# Shaping a helical minibinder against a bacterial ester cyclase

The target, a bacterial ester cyclase: MPWQDNPMREQINPQEQSHLTDRQKKLLQIWVDNQETLNRGEFDKMDQYFHKDFSYGNPNRPDLGTYDQWKTSPVALYKTFFPAAYKTIDAVGKGDNEIWIYATHYCKHVGGPYMGIEPTGNEFQVYWFSIVKFKDDKIHHIFSISDVLSMLKDIGVKEIKQPTDPYK

The starting binder: MADDDEDLEGFSLDELVDIVLELIMEFAVPYSRDMIRLARILIKAVRVGDRELVKLIIEALEDLENIEESIEKLEKEARRIERRRR

Here is the predicted structure of the unmutated complex.
């Protein structure tokens, strides 16, 4: 079902989040601004939001630890799944330098192969949970997890075939 | 994870949240969908300061951990039986 048919899935407005402190609203605004630059494909502007000592943690992507390793990921996503748009759905703050993000990535599989599957034209969402830590008003650390299995099903991984007759 | 577990009753909300995050990280790869679902609930609980809901999330994660431990015990026993039959 398209997310447009779920009217409570609008992009979060950081300044309207009354449960956040003013500091936490500022952090969420930095996060949303960063994601909006990526949504517009302005990848060369990404550096301005990130601390020089940035690190990334994702248990599904242990290969992406440093900024240089990680920053290729949004570029690849945009080329593979386009149009794509990241939407922050909900957030809470923890102290003065940390926010937690529940989000979705709207994607359409038209740009290139993913996991060996040629573009299907399918539209889908990938849900994310992220912990975002800040230093000097820059993104300093992101920990993220996503629902990889649901994404594989949505792009068309349907079955692993087994032999028809196991004795022949 | 009984309701009267004194170790959990002695933890602040922040400490309970840290326990949840540690357990989510442990299961993030094999159970990614379920961890996202629990993380969404965690965000809602923290938003309103619902300490009891965070404790229920801990209980669910510890039940998953107990199931994994039980399966490991069964795998060890199965290997022992296979060795005897060879």
């Amino acid at each position: 079902m398209p997310w447009q048919d779920n009217p409570m899935r609008e992009q979060i407005n950081p300044q309207e989040q009354s449960h956040l402190t003013d500091r936490q609203k500022k952090l969420l605004q930095i996060w949303v601004d960063n994601q909006e630059t990526l949504n517009r494909g302005e990848f060369d502007k990404m550096d301005q939001y990130f601390h020089k000592d940035f690190s990334y943690g994702n248990p599904n992507r242990p290969d992406l630890g440093t900024y240089d390793q990680w920053k290729t990921s949004p570029v690849a996503l945009y080329k593979t799944f386009f149009p794509a748009a990241y939407k922050t759905i909900d957030a809470v703050g923890k102290g003065d330098n940390e926010i937690w993000i529940y989000a979705t990535h709207y994607c359409k599989h038209v740009g290139g192969p993913y996991m060996g599957i040629e573009p299907t034209g399918n539209e889908f969402q990938v849900y994310w949970f992220s912990i975002v830590k800040f230093k000097d008003d820059k993104i300093h650390h992101i920990f993220s997890i996503s629902d990889v299995l649901s994404m594989l099903k949505d792009i068309g991984v349907k079955e692993i075939k087994q032999p028809t007759d196991p004795y022949k | 994870m009984a309701d009267d577990d004194e170790d959990l009753e002695g933890f602040s909300l922040d400490e309970l949240v840290d326990i949840v995050l540690e357990l989510i990280m442990e299961f993030a790869v094999p159970y990614s969908r379920d961890m996202i679902r629990l993380a969404r609930i965690l965000i809602k609980a923290v938003r309103v300061g619902d300490r009891e809901l965070v404790k229920l999330i801990i209980e669910a994660l510890e039940d998953l951990e107990n199931i994994e431990e039980s399966i490991e015990k069964l795998e060890k026993e199965a290997r022992r039986i296979e060795r005897r039959r060879r």

The site is mostly β-sheet. Across it the target presents a broad hydrophobic surface made of V92, W100, Y102, Y127, F129, I131, F143 and I145, with D90, K94 and the loop residues H19 and D147 around the edge. The binder lays two helices against it. Helix 2 brings V17, L21 and M25, plus a salt bridge from D18 to the target's K94. Helix 3 brings I36, A39, R40, L42, I43 and V46, with R33 beside the target's D147 and R47 paired with its D90.

All the structures and binding effects here are computed, not measured, and they could be mistaken.

## Trial 1: V17→L, V29→H, A39→I

When V17→L, V29→H and A39→I are introduced into the starting design, predicted binding is greatly weakened. The original side chains rest against the target's W100, P59 and F129, respectively, but the variant cannot be placed reliably, so there are no new contacts to compare. All three replacements are bulkier, which suggests crowding without telling us where. We keep the starting design.

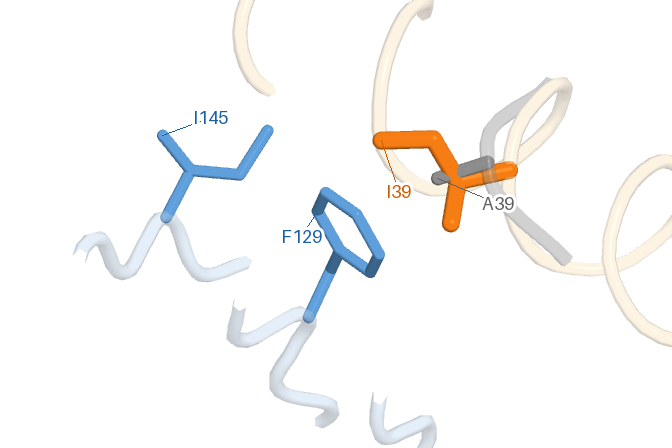
A39→I near the target's F129 and I145, with the old side chain in gray, the new one in orange and target residues in blue. The close-ups each come from a single predicted structure, whose polar contacts are dashed; the text goes by what most predictions agree on, which may be fewer bonds.

## Trial 2: A39→L

The A39→L variant is predicted to bind less avidly than the starting design. Leucine keeps alanine's contact with the target's F129 and reaches W100 too, but the binder moves. Its L21 and I24 find new contacts, while V17 leaves the target's W100, L21 leaves I131, and the D18 salt bridge to K94 breaks. I read this as a space that fits a methyl group, where a larger side chain displaces the rest of the interface. Alanine stays.

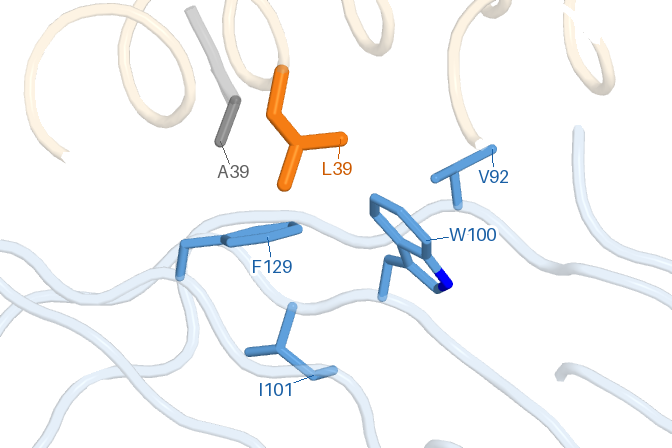
A39→L with the target's V92, W100, I101 and F129.

## Trial 3: R40→S

Predicted affinity after R40→S stands above that of the starting design. Both residues touch the target's Y102, so the difference shows up elsewhere: the binder's I36 now also meets Y102, A28 reaches I145, and S32 hydrogen-bonds to N60. Removing a long, charged side chain probably lets helix 3 settle more comfortably over the tyrosine. This becomes the best design so far.

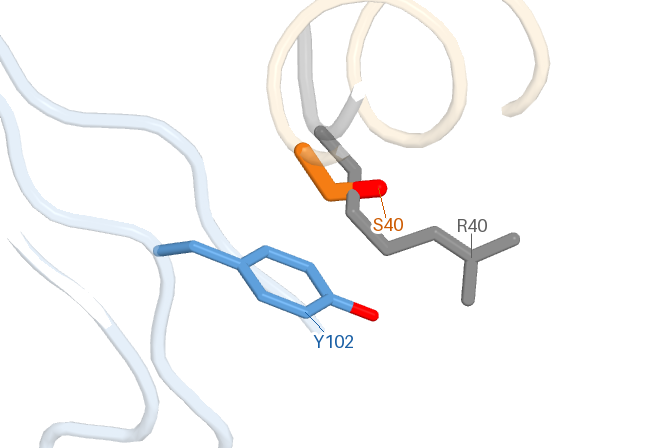
R40→S beside the target's Y102.

## Trial 4: V17→S, V29→A, R47→K

Together, V17→S, V29→A and R47→K in the binder are predicted to strengthen binding. S17 still lies against the target's W100, while A29 only grazes P59 and N60. K47 gives up arginine's hydrogen bonds to the target's Q17 and H19, but stays against H19, keeps the D90 salt bridge and adds contact with V92. The binder's D14 gains a salt bridge to K94, and S32 loses its bond to N60. That new charge pair may help, though we cannot credit any one mutation. All three are carried forward.

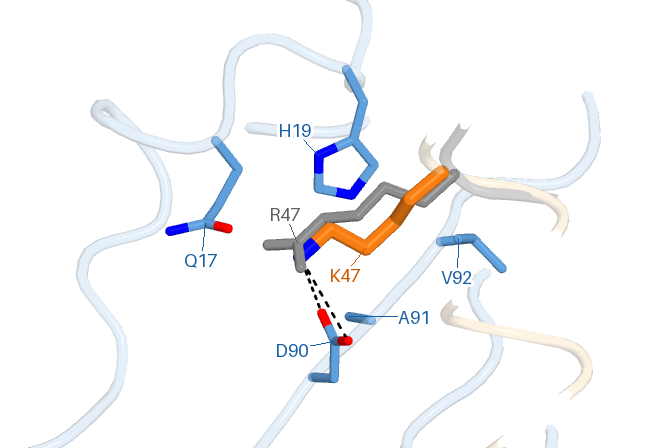
R47→K among the target's Q17, H19, D90 and V92.

## Trial 5: A29→T

The computed outcome of A29→T is an essentially unchanged complex. Threonine, like alanine, only skims the target's P59 and N60. This binder loop position seems too peripheral for an added methyl and hydroxyl to matter, and we keep alanine.

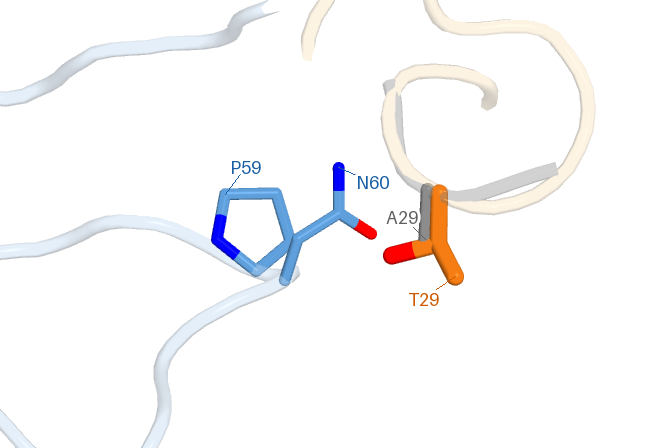
A29→T near the target's P59 and N60.

## Trial 6: A29→L, A39→P, I43→D

When A29→L, A39→P and I43→D enter the best design so far, predicted binding falls sharply, and no dependable arrangement of the complex emerges. Two of the mutations are chemically suspect. I43 normally nestles among the target's V92, W100, Y102 and F129, where aspartate would bury a charge close to the target's own D90. Proline at 39 removes a backbone hydrogen bond within helix 3. Their effects cannot be separated from each other or from L29, and none is kept.

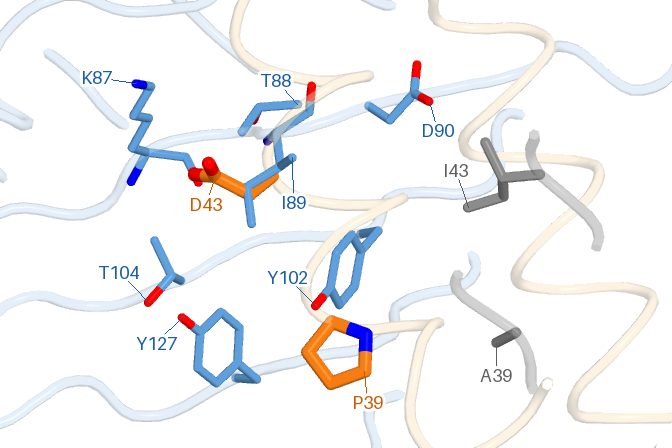
I43→D and A39→P, with the variant overlaid on the earlier design's pose, near the target's D90, Y102, T104 and Y127.

## Trial 7: I36→K

The I36→K variant is expected to bind far less avidly than the best design so far. Isoleucine fills a patch bordered by the target's Y102, Y127, W128, I145, S146 and D147; with lysine, the binding mode becomes uncertain. One might expect D147 to welcome a positive charge, but the position appears to need a compact hydrophobe shielded by the rings. I36 stays.

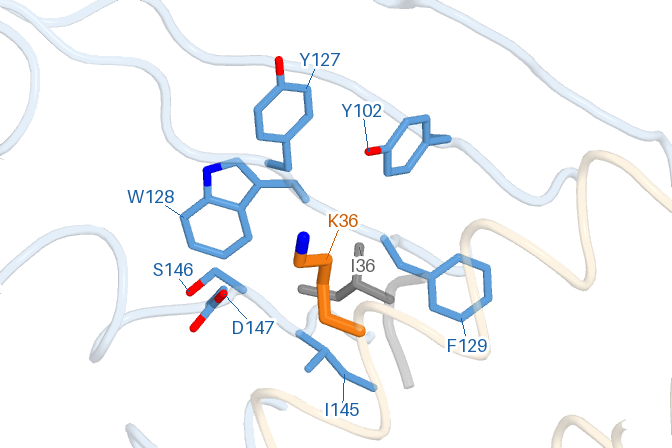
I36→K amid the target's Y102, Y127, F129, I145 and D147.

## Trial 8: A28→S

Modelled affinity after A28→S is about level with that of the best design so far. Alanine touches the target's P59 and I145, and serine retains only I145. The hydroxyl seems small enough to be tolerated but gains no evident partner, so we stay with alanine.

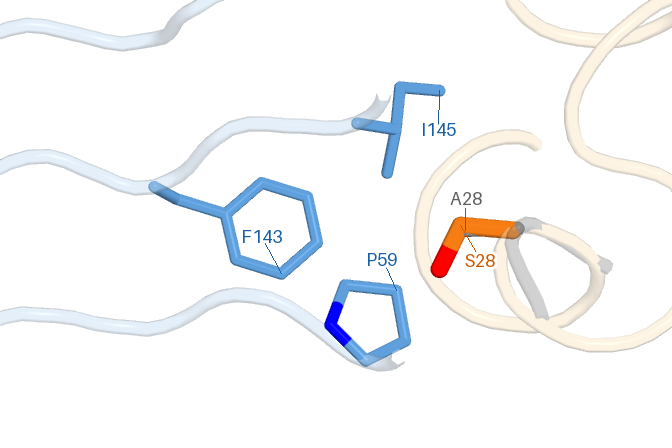
A28→S with the target's P59, F143 and I145.

## Trial 9: R33→S, D50→E, R86→Q

The combination R33→S, D50→E and R86→Q is predicted to strengthen binding. R33 lies against the target's D147 without forming a salt bridge, and serine only brushes it. Positions 50 and 86 make no lasting contact before or after. Elsewhere, the binder's D14 backbone and S17 both gain hydrogen bonds to the target's K94, and M25 reaches F129, while A28 leaves I145 and I36 leaves W128.

Position 33 is the only one of the three at the interface, which makes it a plausible cause, but it is not tested alone. All three are carried forward.

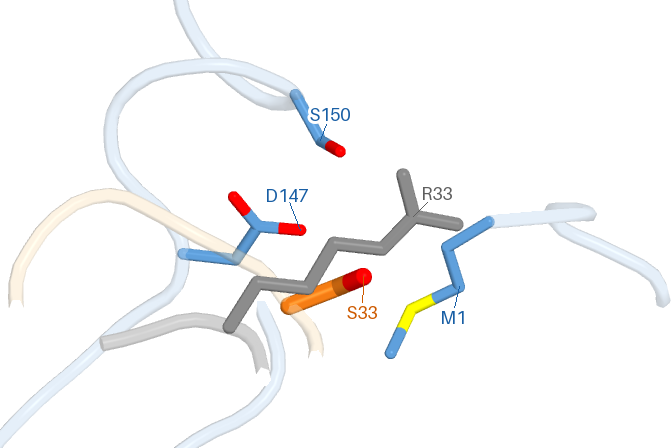
R33→S near the target's M1, D147 and S150.

## Trial 10: M25→I

The predicted outcome of M25→I is a complex of about the same stability. Methionine spans the target's F129, F143 and I145, whereas the shorter, branched isoleucine meets only F143. A hydrophobe against F143 may be all that is needed here. Methionine is retained.

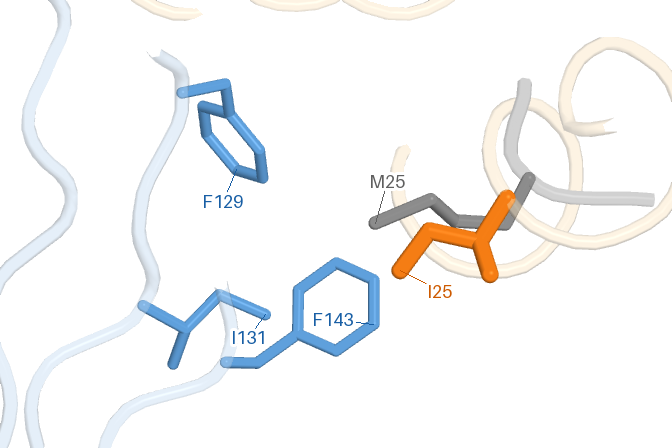
M25→I with the target's F129, I131 and F143.

## Trial 11: S40→K

When S40→K is introduced, predicted binding is weakened. Lysine still touches the target's Y102, but the surrounding contacts rearrange. The binder's A28 regains I145 and S33 hydrogen-bonds to D147, while M25 loses the target's F129, Y31 loses N60 and M35 loses I145. Serine has now outperformed both arginine and lysine, suggesting that a long, positive side chain sits poorly over Y102. We keep serine.

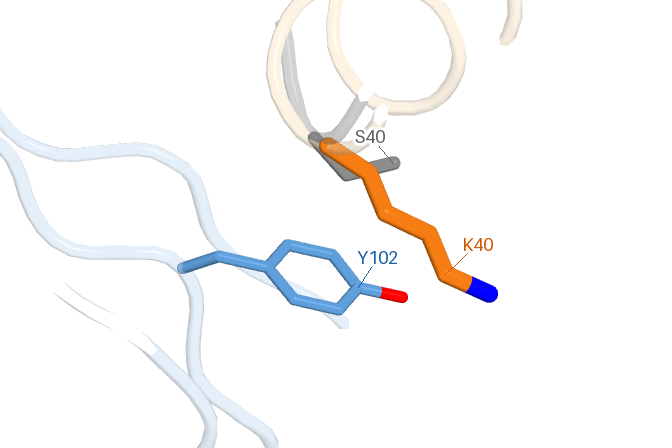
S40→K beside the target's Y102.

## Trial 12: D14→Y, R37→W, I43→M

The variant with D14→Y, R37→W and I43→M is predicted to bind much less avidly than the best design so far. Y14 keeps the backbone hydrogen bond to the target's K94 but cannot form the salt bridge. W37 just grazes Y102, where arginine had no stable contact, and M43 touches the same residues as isoleucine. The binder's Y31 also leaves N60. These modest differences do not fully explain so large a drop, and all three mutations are discarded.

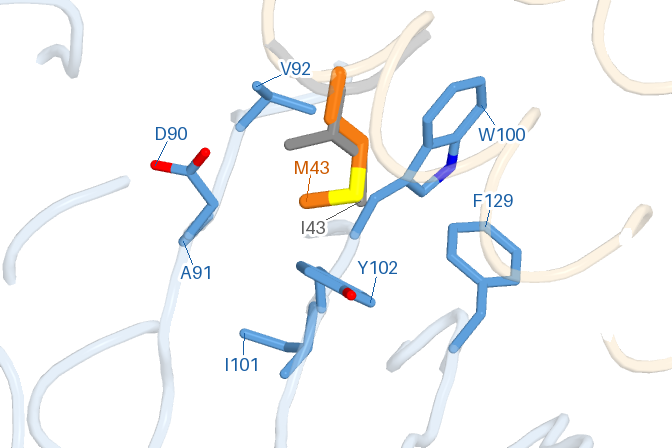
I43→M among the target's D90, V92, W100, Y102 and F129.

## Trial 13: S17→P

Predicted affinity after S17→P stands far below that of the best design so far. Serine hydrogen-bonds to the target's K94 and leans on W100; proline does neither. The binder repositions, bringing its L13 against the target's V92, G93 and K94, while D14 and D18 lose their bonds to K94. Proline probably distorts this part of helix 2, dismantling the whole polar cluster around the lysine. Serine stays.

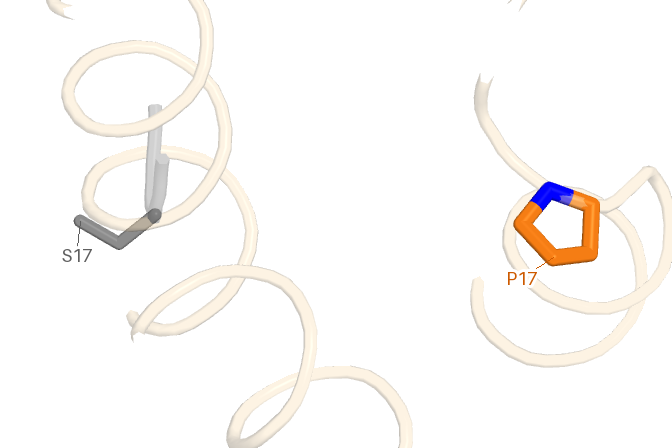
S17→P, with the old binder overlaid on the new pose and no target residue near enough to draw.

## Trial 14: A39→R

A39→R in the binder is predicted to weaken binding severely. Alanine sits against the target's F129, and the arginine variant has no trustworthy placement at all. This fits the leucine result: the space appears too tight for a large side chain, and arginine adds the cost of burying a charge. Alanine is kept.

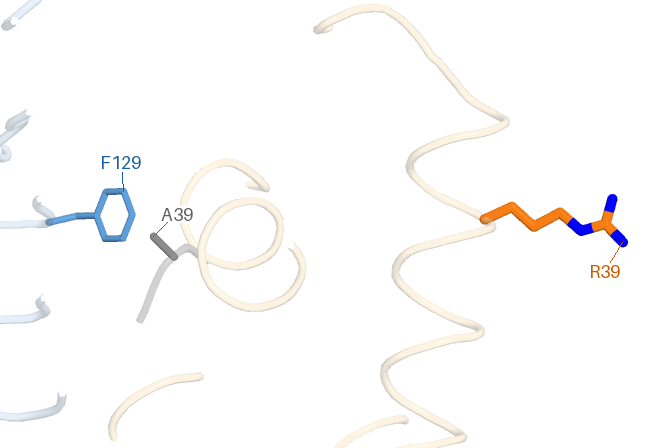
A39→R beside the target's F129, with the variant overlaid on the earlier design's pose.

## Trial 15: S32→P

The computed outcome of S32→P is a more stable complex. Serine scarcely reaches the target's D147, whereas the proline ring rests on both I145 and D147. The binder's S33 closes on D147 and I36 gains F129, although M25 loses F129 and Y31 loses N60. Position 32 lies at the beginning of helix 3, where proline is readily accommodated, so it may stiffen the helix start while adding nonpolar surface. This becomes the best design so far.

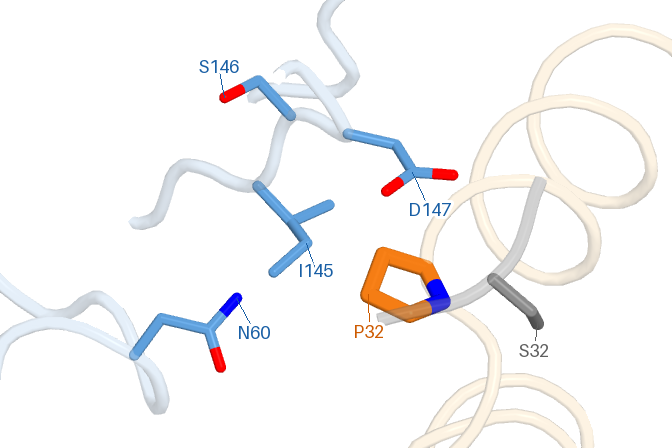
S32→P with the target's N60, I145, S146 and D147.

## Trial 16: D14→N, L21→V, K47→R

When D14→N, L21→V and K47→R are introduced, predicted binding is essentially unchanged. N14 replaces the salt bridge to the target's K94 with a hydrogen bond and keeps the backbone bond. V21 holds W100 and I131 but loses F129, which the binder's I24 picks up. R47 preserves the H19 contact and the D90 salt bridge. The binder's A28 gains the target's I145, while P32 loses it, I36 loses F129 and K44 loses its salt bridge to D90. These conservative changes seem tolerated as a set, but are not adopted.

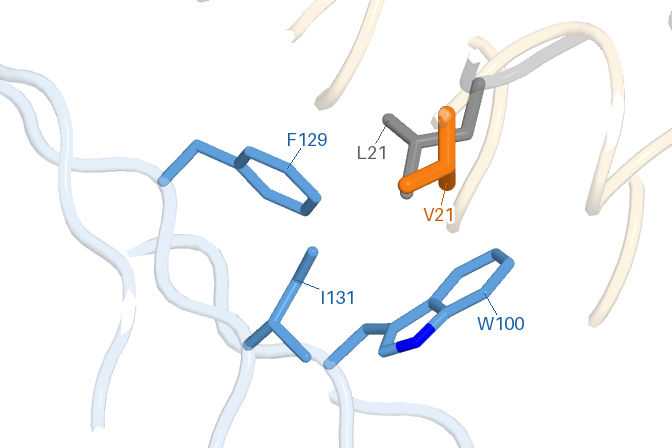
L21→V against the target's W100, F129 and I131.

## Trial 17: D14→Y, P32→H, A39→Y

The variant with D14→Y, P32→H and A39→Y is expected to bind far less avidly than the best design so far. The original residues engage the target's K94, its I145 and D147, and its F129, respectively; the variant's position cannot be established. Given the single mutations at 39, I suspect the tyrosine there, but the other two could contribute. None is kept.

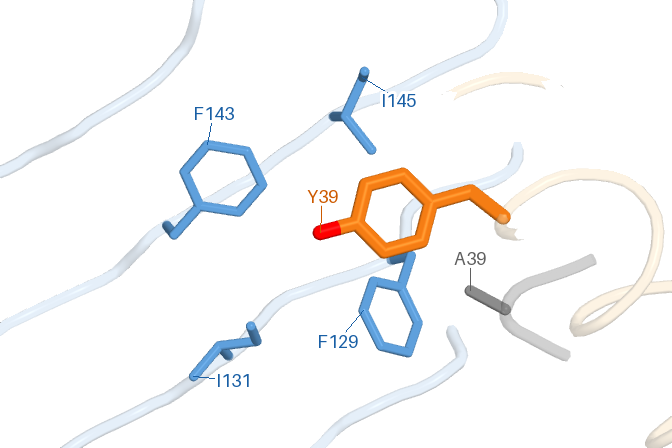
A39→Y near the target's F129, I131, F143 and I145.

## What the target asks of a binder

The best design overall is the one from trial 15: MADDDEDLEGFSLDELSDIVLELIMEFAAPYPSDMIRLASILIKAVKVGERELVKLIIEALEDLENIEESIEKLEKEARRIERRRQ

It carries V17→S, V29→A, S32→P, R33→S, R40→S, R47→K, D50→E and R86→Q. It is predicted to bind far better than the starting design, and its interface is modelled with confidence.

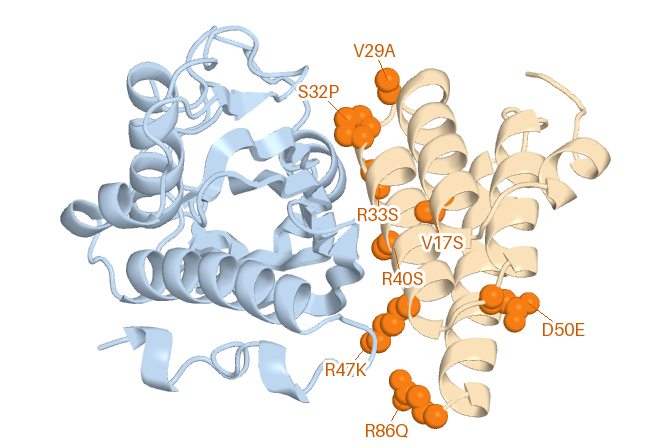
The final complex, with the target in pale blue, the binder in pale orange and side chains that differ from the start as orange spheres.

The predictions favor a hydrophobic core on the target's sheet. The binder's I36 and I43 flank the target's Y102 and F129, supported by L21 and L42 on W100, M25 on F143, M35 on I145 and V46 on V92. Between the two isoleucines, small residues are preferred: alanine at 39 and serine at 40. Proline suits position 32, against the target's I145 and D147, while 28 and 29 tolerate small polar replacements.

At the edges, the models favor complementary polar groups. The binder's D14, S17 and D18 surround the target's K94, and K44 and K47 pair with D90. The binder's E82 also lies near D90, a possible repulsion that remains untested.

The predictions argue against bulk at 39, long positive side chains at 40, lysine at 36 and proline at 17. Charge at 43 looks risky too, although it was tried only alongside other mutations. Throughout, they favor side chains that fit the available space and let both helices stay seated.